The target is a bacterial response regulator.

Target sequence: MSEQPIDQPNDPSLKQPISIVLIEDNPTDAELTIRALRRGRIGNNIQLLQDGAEALDFLFCRGEYTHRSMRNQPKVILLDLKLPRVSGLEVLRELKSDPRTQMIQLWC

Starting nanobody, numbered sequentially along the chain: DVQLVESGGGLVQPGGSLRLSCAASESISSISALAWYRQGPGEQRELVAVIKADGSTKYADSVKGRFTISRDNAKNMVYLLMSNLRPEDTAVYYCNRKNTYPWGQGTQVTVSS

Modelled complex:
Amino acid sequence: MSEQPIDQPNDPSLKQPISIVLIEDNPTDAELTIRALRRGRIGNNIQLLQDGAEALDFLFCRGEYTHRSMRNQPKVILLDLKLPRVSGLEVLRELKSDPRTQMIQLWC
Amino acid sequence: DVQLVESGGGLVQPGGSLRLSCAASESISSISALAWYRQGPGEQRELVAVIKADGSTKYADSVKGRFTISRDNAKNMVYLLMSNLRPEDTAVYYCNRKNTYPWGQGTQVTVSS
């Protein structure tokens, strides 16, 4: 009983903004990826987006995310190119074509 | 960013009611979707209820008509009012922004005859 679960925040240092956006429609793959990301980093807050259209709305502060600021972008985006409805390639194209998002580190 | 802490769980008899609370460390008025999730023994996490910034709500079929999610932006609180509780509602309940990690500690709800 000497170790605490890593996934549970219990101090103020975990009040950081979203640092990682994960775009992944498969819930099993999303869970595995989130678990791996959390094992190495306590301070990483992760936003899961399971739909390419929702991902664009989030990152460009549109639709249900108009309250967000373009100044509060993640440090890294993990993008699954094999999204079933909105192509990951379309998400990639949009992110790379806009100067407000093109500098965000993107891993496919 | 916002830290969310759940409370209000406990032991309740079937048919009973319980209100869960979720206290935010800062303003929630700008958060687009806040959610309650639950995870029962040996089960995967289930989305229970969502409340959006415009006040609209959605519920899992298993709780529709029995649970009510609400938010109080002035107090930075999210609530889950649970009525007509059943043993299958037994779970740890989590409050968070929709699809955001990590989760908080959760609050245990046990419905037992």
């Amino acid at each position: 009983m000497s170790e605490q679960p890593i996934d549970q925040p219990n101090d103020p240092s975990l009040k950081q903004p979203i640092s990682i956006v994960l775009i992944e429609d498969n819930p099993t793959d999303a869970e595995l990826t989130i678990r791996a990301l959390r094992r190495g980093r306590i301070g990483n807050n992760i936003q899961l987006l399971q739909d390419g259209a929702e991902a664009l709305d989030f990152l460009f502060c549109r639709g249900e995310y108009t309250h967000r600021s373009m100044r509060n972008q993640p440090k890294v985006i993990l993008l699954d190119l094999k999204l079933p409805r909105v192509s990951g390639l379309e998400v990639l194209r949009e992110l790379k074509s806009d100067p407000r998002t093109q500098m965000i580190q993107l891993w496919c | 960013d916002v830290q969310l802490v759940e409370s209000g769980g406990g032991l309740v008899q079937p048919g009973g009611s319980l209100r869960l609370s979720c206290a935010a460390s800062e303003s929630i008025s700008s958060i687009s979707a806040l959610a309650w999730y639950r995870q029962g023994p040996g089960e995967q996490r289930e989305l229970v209820a969502v409340i959006k910034a415009d006040g609209s709500t959605k519920y899992a079929d298993s709780v529709k008509g029995r649970f009510t999610i609400s938010r109080d932006n002035a107090k930075n609180m999210v609530y889950l009012l649970m009525s007509n509780l059943r043993p299958e509602d037994t779970a740890v309940y989590y409050c968070n922004r929709k699809n955001t990690y990590p989760w908080g500690q959760g609050t245990q709800v046990t419905v037992s005859s």

All structures and binding outcomes described here were predicted by computer, not measured.

## Round 1: Ser32

The first replacement was threonine in place of Ser32, a CDR1 residue that rested against the target's Glu64. It was predicted to be neutral. Threonine hydrogen-bonded to the Glu64 backbone and also reached the target's Tyr65, but these contacts brought no clear advantage, so the starting nanobody remained the working design.

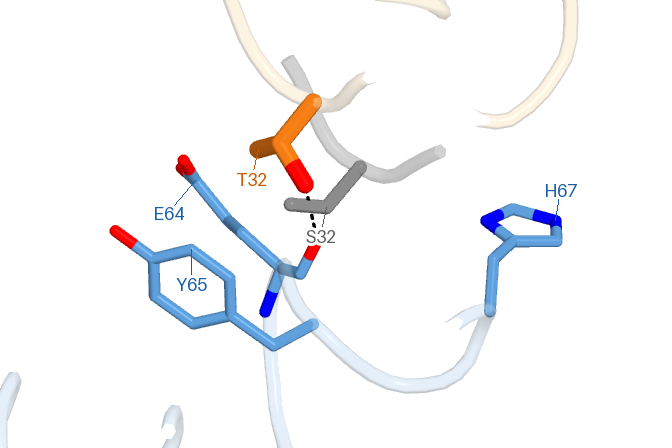
Threonine in place of Ser32 near Glu64, Tyr65 and His67, with the old side chain gray, the new one orange and target residues blue. Each close-up shows one of several predicted models, with close polar atoms joined by dashes; the text goes by what most predictions agree on, which may be fewer bonds.

## Round 2: Asn99 and Thr100

In CDR3, phenylalanine went in place of Asn99 and tryptophan in place of Thr100. Both old residues hydrogen-bonded to the target's Gln47, and Asn99 also paired backbones with neighboring Leu48. The variant was a poorer predicted binder, with no reliable placement on the target. Two bulky rings may have crowded this strand, though neither could be blamed individually.

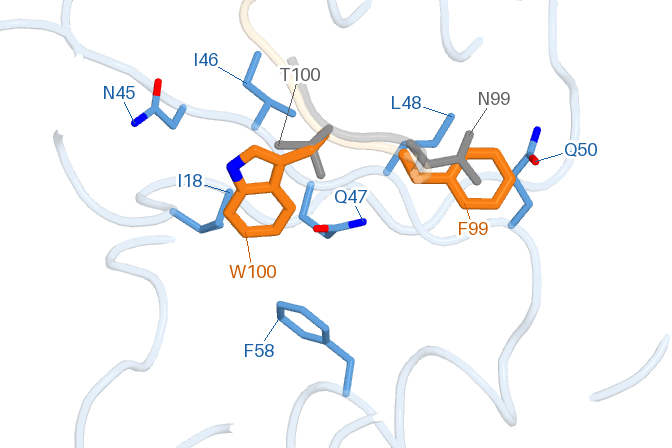
Phenylalanine 99 and tryptophan 100, overlaid on the earlier pose near target Asn45 to Leu48.

## Round 3: Tyr101

Aspartate was tried in place of Tyr101, a CDR3 residue that lay against Ile34 on a target helix and paired backbones with the target's Ile46. Predicted binding was weaker, and the pose became uncertain. A short, charged side chain probably could not cover the oily isoleucine as a ring did.

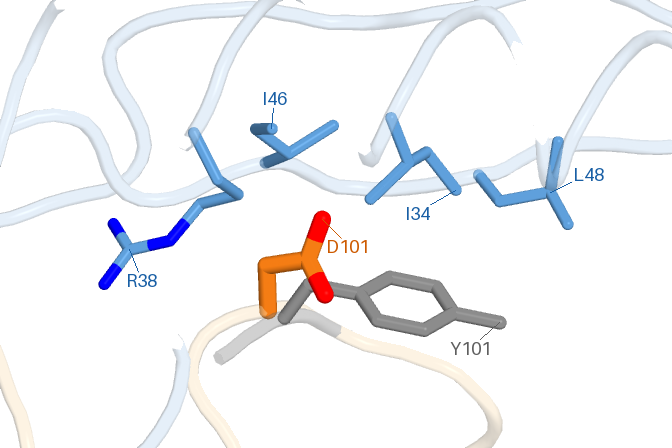
Aspartate in place of Tyr101, overlaid on the earlier pose near target Ile34, Arg38 and Ile46.

## Round 4: Asn99

Tyrosine went in place of Asn99, which sat along the target's Gln47 and Leu48. The calculation disfavored it and found no dependable pose. As with phenylalanine earlier, a large ring may have fitted badly where the two backbones came together.

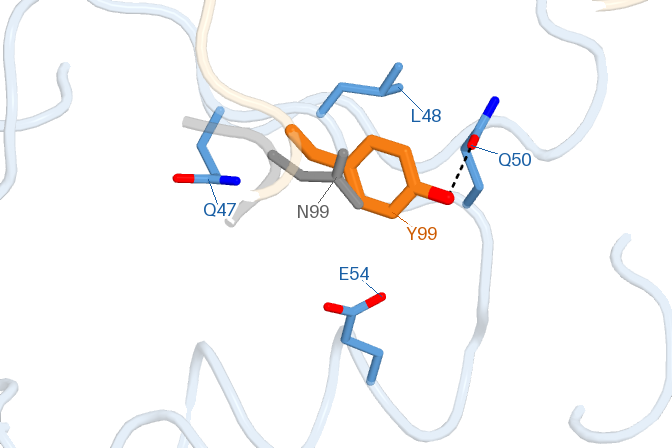
Tyrosine in place of Asn99 near target Gln47, Leu48, Gln50 and Glu54.

## Round 5: Arg97 and Tyr101

This round combined proline in place of CDR3's Arg97, which grazed the target's Ile18, with lysine in place of Tyr101, the partner of target Ile34. The pair was predicted to be deleterious, and the binding position was unresolved. Proline could have distorted the base of the loop, or lysine could have suited the nonpolar patch poorly.

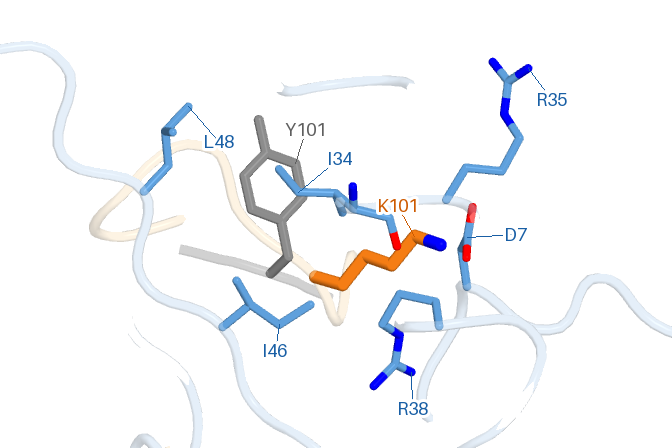
Lysine in place of Tyr101, overlaid on the earlier pose near target Ile34, Arg35 and Arg38.

## Round 6: Arg97

Next came lysine in place of Arg97, with its faint contact to target Ile18. Predicted binding was about the same. Lysine found no lasting partner, while the binder's Ser32 and Pro102 lost touch with target Glu64 and Asn45, respectively. Keeping a long, positive side chain seemed sufficient, and the working design stayed unchanged.

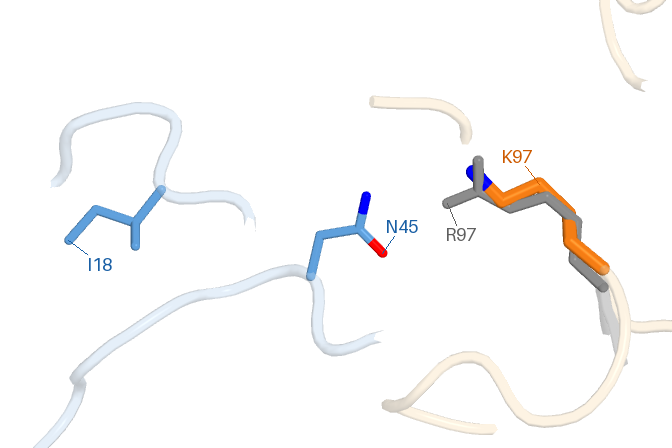
Lysine in place of Arg97 near target Ile18 and Asn45.

## Round 7: Tyr101

Histidine was put in place of Tyr101, beside the target's Ile34. The result was a predicted loss, without a trustworthy pose. Histidine kept an aromatic ring, but a smaller, more polar one that presumably covered the helix less well.

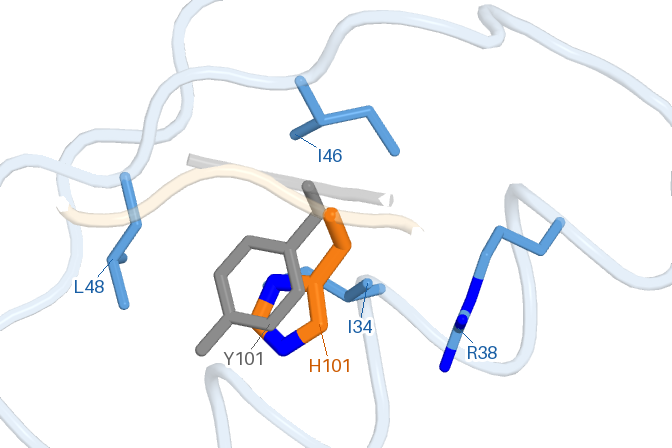
Histidine in place of Tyr101 near target Ile34, Arg38, Ile46 and Leu48.

## Round 8: Tyr101

Glutamate in place of Tyr101 changed the same contact with target Ile34. This variant was a poorer predicted binder and could not be positioned reliably. Although the target's positive Arg38 was nearby, neither acid had helped, suggesting that nonpolar surface mattered more than charge pairing.

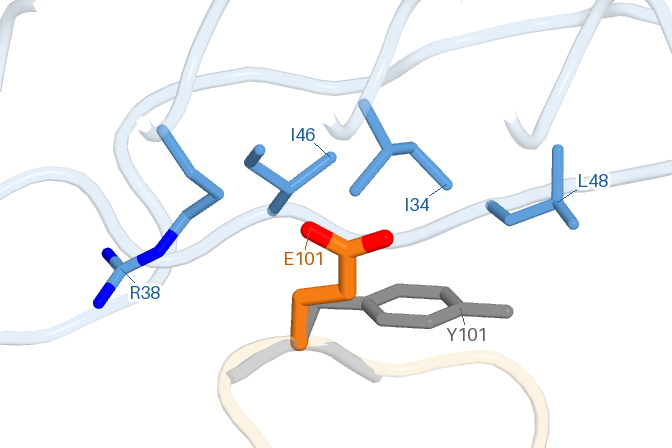
Glutamate in place of Tyr101, overlaid on the earlier pose near target Ile34 and Arg38.

## Round 9: Ser32 and Asn99

Isoleucine went in place of Ser32, next to target Glu64, and threonine in place of Asn99, next to target Gln47 and Leu48. Together they were disfavored by the calculation, which gave no firm pose. Both new side chains branch close to the backbone and might have been awkward fits, but their effects could not be separated.

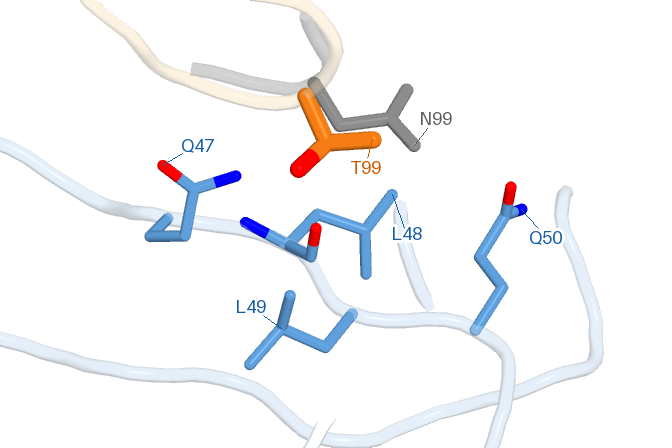
Threonine in place of Asn99, overlaid on the earlier pose near target Gln47 to Gln50.

## Round 10: Ser32

Alanine in place of Ser32 removed the hydroxyl from a residue touching the target's Glu64. The replacement was predicted to be neutral, although its pose was uncertain, and it was not kept. With threonine also neutral, this position appeared to tolerate several small side chains.

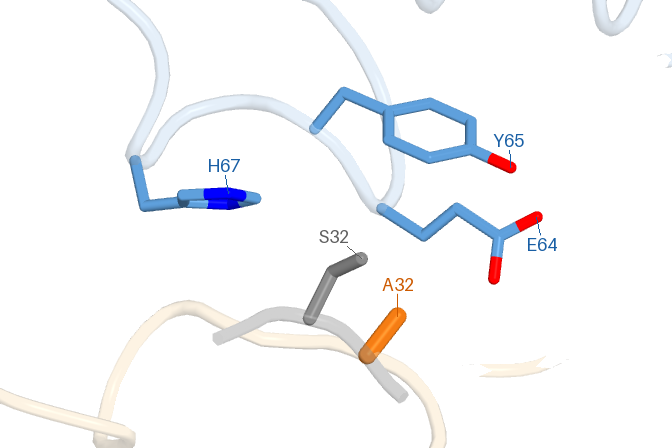
Alanine in place of Ser32 near target Glu64, Tyr65 and His67.

## Round 11: Lys52

In CDR2, isoleucine was tried in place of Lys52, which leaned on the target's Glu64 and formed a salt bridge with it. Predicted binding weakened, and no convincing pose emerged. The likely cost was leaving an acidic side chain with a hydrophobic neighbor instead of an opposite charge.

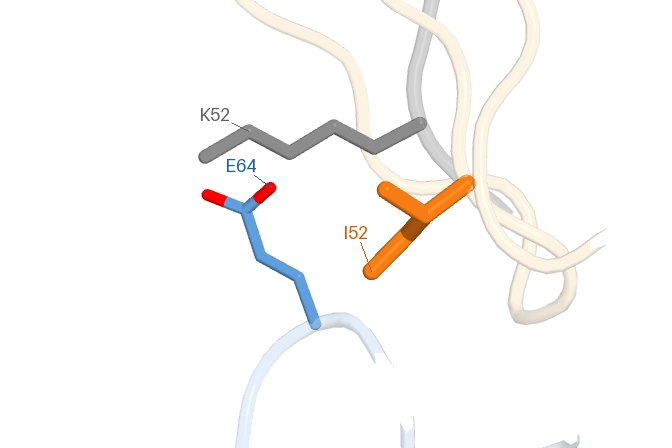
Isoleucine in place of Lys52 near target Glu64.

## Round 12: Ile31 and Tyr101

Proline in place of CDR1's Ile31, which had no persistent target contact, accompanied phenylalanine in place of Tyr101, against target Ile34. The combination was a predicted loss with an ill-defined pose. Phenylalanine lacks only tyrosine's hydroxyl, but proline might have bent CDR1 unfavorably, so the value of that hydroxyl remained unknown.

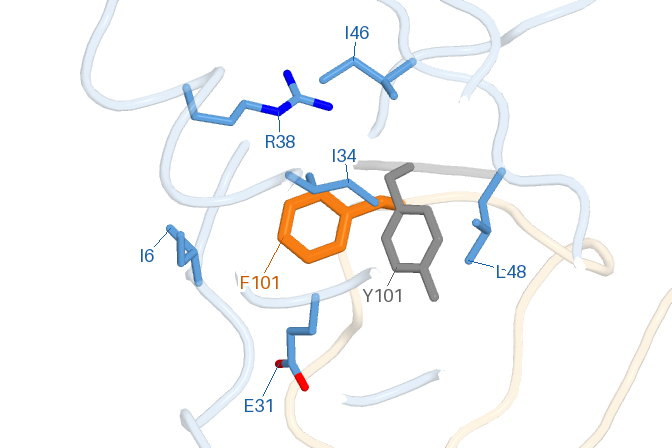
Phenylalanine in place of Tyr101 near target Glu31, Ile34, Arg38 and Ile46.

## Round 13: Ile31 and Thr100

Leucine went in place of Ile31, which lacked a regular partner, and phenylalanine in place of Thr100, which hydrogen-bonded to target Gln47. The variant was a far better predicted binder and became the working design.

The nanobody shifted on the target. Leu31 met the target's Gln16, and Phe100 lay across its Asn45, Ile46 and Gln47. The binder's Tyr101 added a backbone hydrogen bond to Asn45, while Ser32 and Pro102 lost their respective contacts with Glu64 and Asn45. Broader coverage of the strand and a new CDR1 foothold plausibly outweighed those losses, but the credit belonged to the pair.

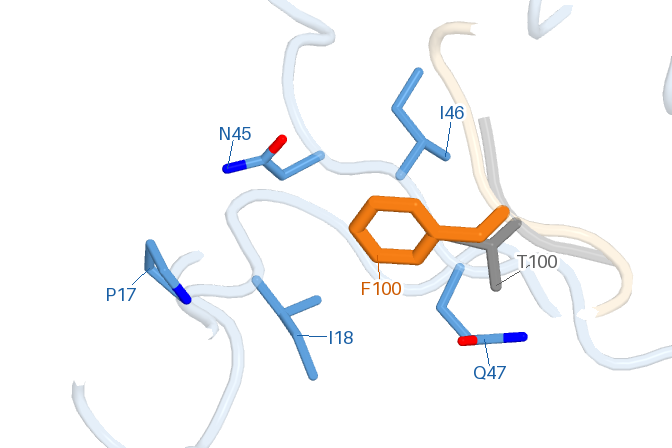
Phenylalanine in place of Thr100 near target Pro17, Ile18, Asn45, Ile46 and Gln47.

## Round 14: Glu26 and Tyr101

Glutamine was put in place of CDR1's Glu26, which brushed the target's Lys15, and lysine in place of Tyr101, which touched target Ile34 and paired backbones with Asn45 and Ile46. Predicted binding was much weaker, with no reliable pose. Losing the tyrosine ring was the likelier cause given earlier rounds, though removing a negative charge near Lys15 may have contributed.

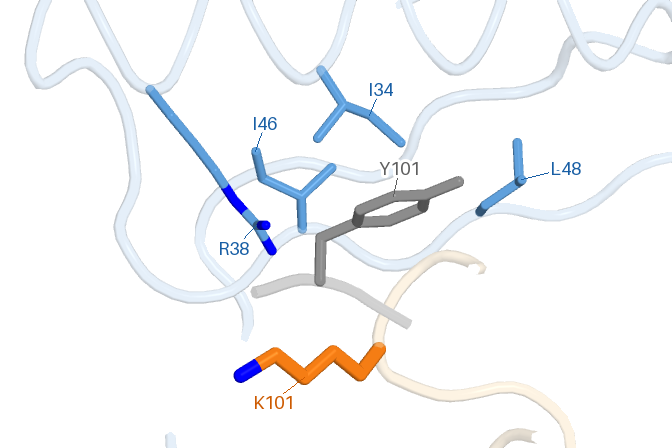
Lysine in place of Tyr101 near target Ile34, Arg38, Ile46 and Leu48.

## Round 15: Phe100

Histidine went in place of Phe100, the ring spanning target Asn45 to Gln47. The calculation showed no clear preference, so phenylalanine stayed.

Histidine still touched Asn45 and Gln47 and hydrogen-bonded to Asn45. The pose shifted, and among other changes the binder's Lys98 gained a salt bridge to target Glu54 while Lys52 lost its bridge to Glu64. These trades may have canceled out, with either flat ring able to lie along this largely polar strand.

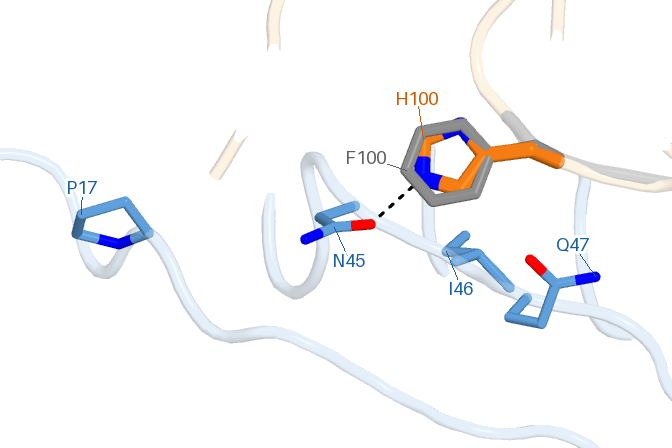
Histidine in place of Phe100 near target Pro17, Asn45, Ile46 and Gln47.

## Round 16: Arg97

Tryptophan was tried in place of Arg97, which now lightly touched the target's Gln16. It was predicted to be strongly deleterious, and the pose was unresolved. So faint a contact did not explain the loss. Since lysine had been tolerated earlier, the rigid, uncharged ring may have disturbed the shape of CDR3.

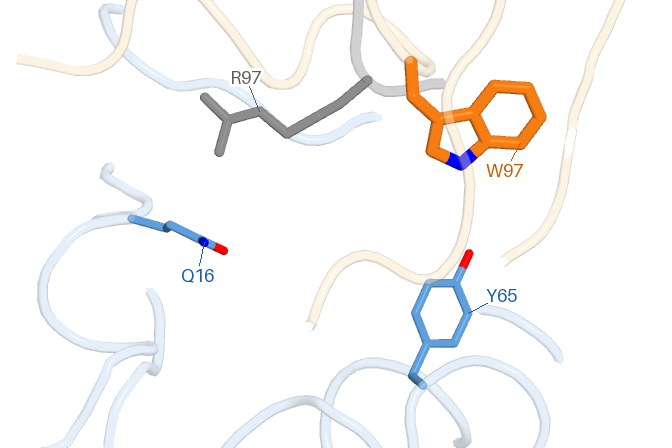
Tryptophan in place of Arg97, overlaid on the earlier pose near target Gln16 and Tyr65.

## Round 17: Ser29

Proline went in place of Ser29, a CDR1 residue that only skimmed the target's His67. This was predicted to be beneficial and was carried into the working design.

Proline's own contact remained just as faint. However, the binder's Ser30 and Ser32 gained backbone hydrogen bonds to target Gln16 and His67, respectively, while Asn99 lost one to Gln47. Proline restricts backbone rotation, so it may have held CDR1 in a shape that presented its neighbors better.

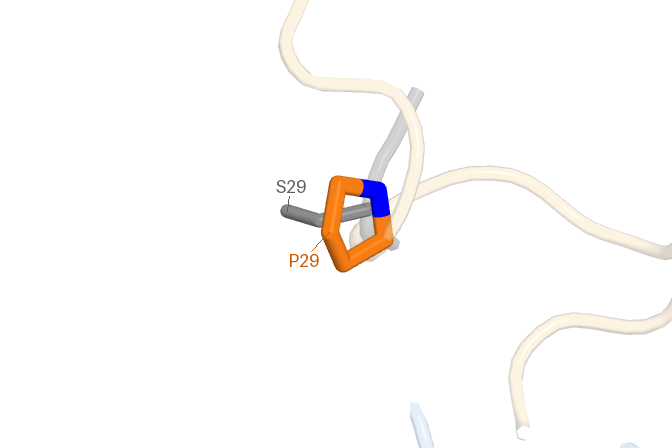
Proline in place of Ser29, with no target residue close enough to be drawn.

## Round 18: Ala33

Proline was put in place of Ala33, a CDR1 residue with no consistent target contact. The result was a large predicted gain, and it joined the working design.

Pro33 settled against the target's Tyr65, and Ala53 in CDR2 reached the target's His67, although Ser30 gave up its backbone hydrogen bond to Gln16. Proline rings often sit well against aromatic side chains, and that contact, perhaps with further stiffening of the loop, probably accounted for the gain.

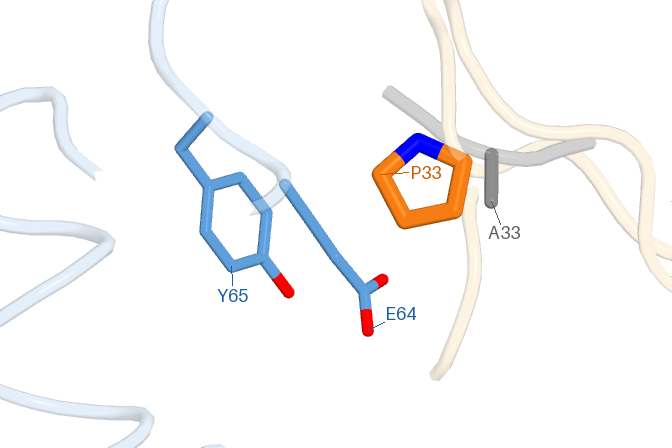
Proline in place of Ala33 near target Glu64 and Tyr65.

## What the target wants from a binder

The best design carried Pro29, Leu31, Pro33 and Phe100. It was a far better predicted binder than the starting nanobody, with a confidently modelled interface.

Final sequence: DVQLVESGGGLVQPGGSLRLSCAASESIPSLSPLAWYRQGPGEQRELVAVIKADGSTKYADSVKGRFTISRDNAKNMVYLLMSNLRPEDTAVYYCNRKNFYPWGQGTQVTVSS

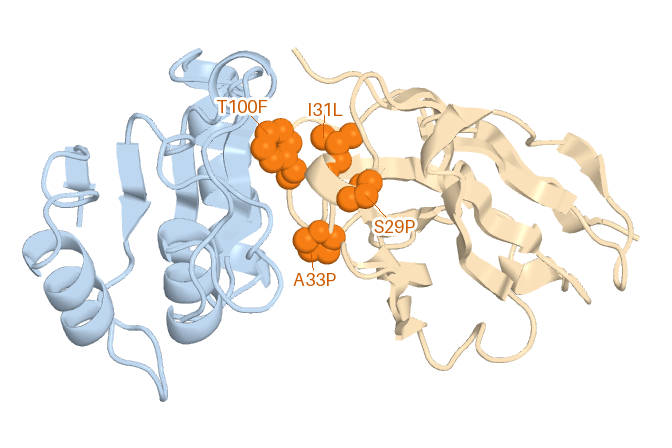
The final complex, with the target pale blue, the nanobody pale orange and side chains that differ from the start as orange spheres.

The predictions favored a CDR3 running along the target strand from Asn45 to Leu48, held by backbone hydrogen bonds from binder residues 98, 99 and 101. They preferred asparagine at 99, which in the final model also hydrogen-bonded to target Gln50, a flat ring such as phenylalanine or histidine at 100, and tyrosine at 101 against target Ile34. The binder's Pro102 rested on target Arg38 and Asn44.

Around the target loop from Glu64 to His67, they favored a positive lysine at binder position 52, proline at 33 against Tyr65, and proline at 29, apparently for loop shape. Position 32 tolerated small residues. Leucine at 31 contacted target Gln16, though it was never tested alone.

The replacements to avoid, according to the predictions, were acids or histidine at 101, tyrosine at 99, isoleucine at 52 and tryptophan at 97. Lysine at 101 also fared poorly, but only in combinations.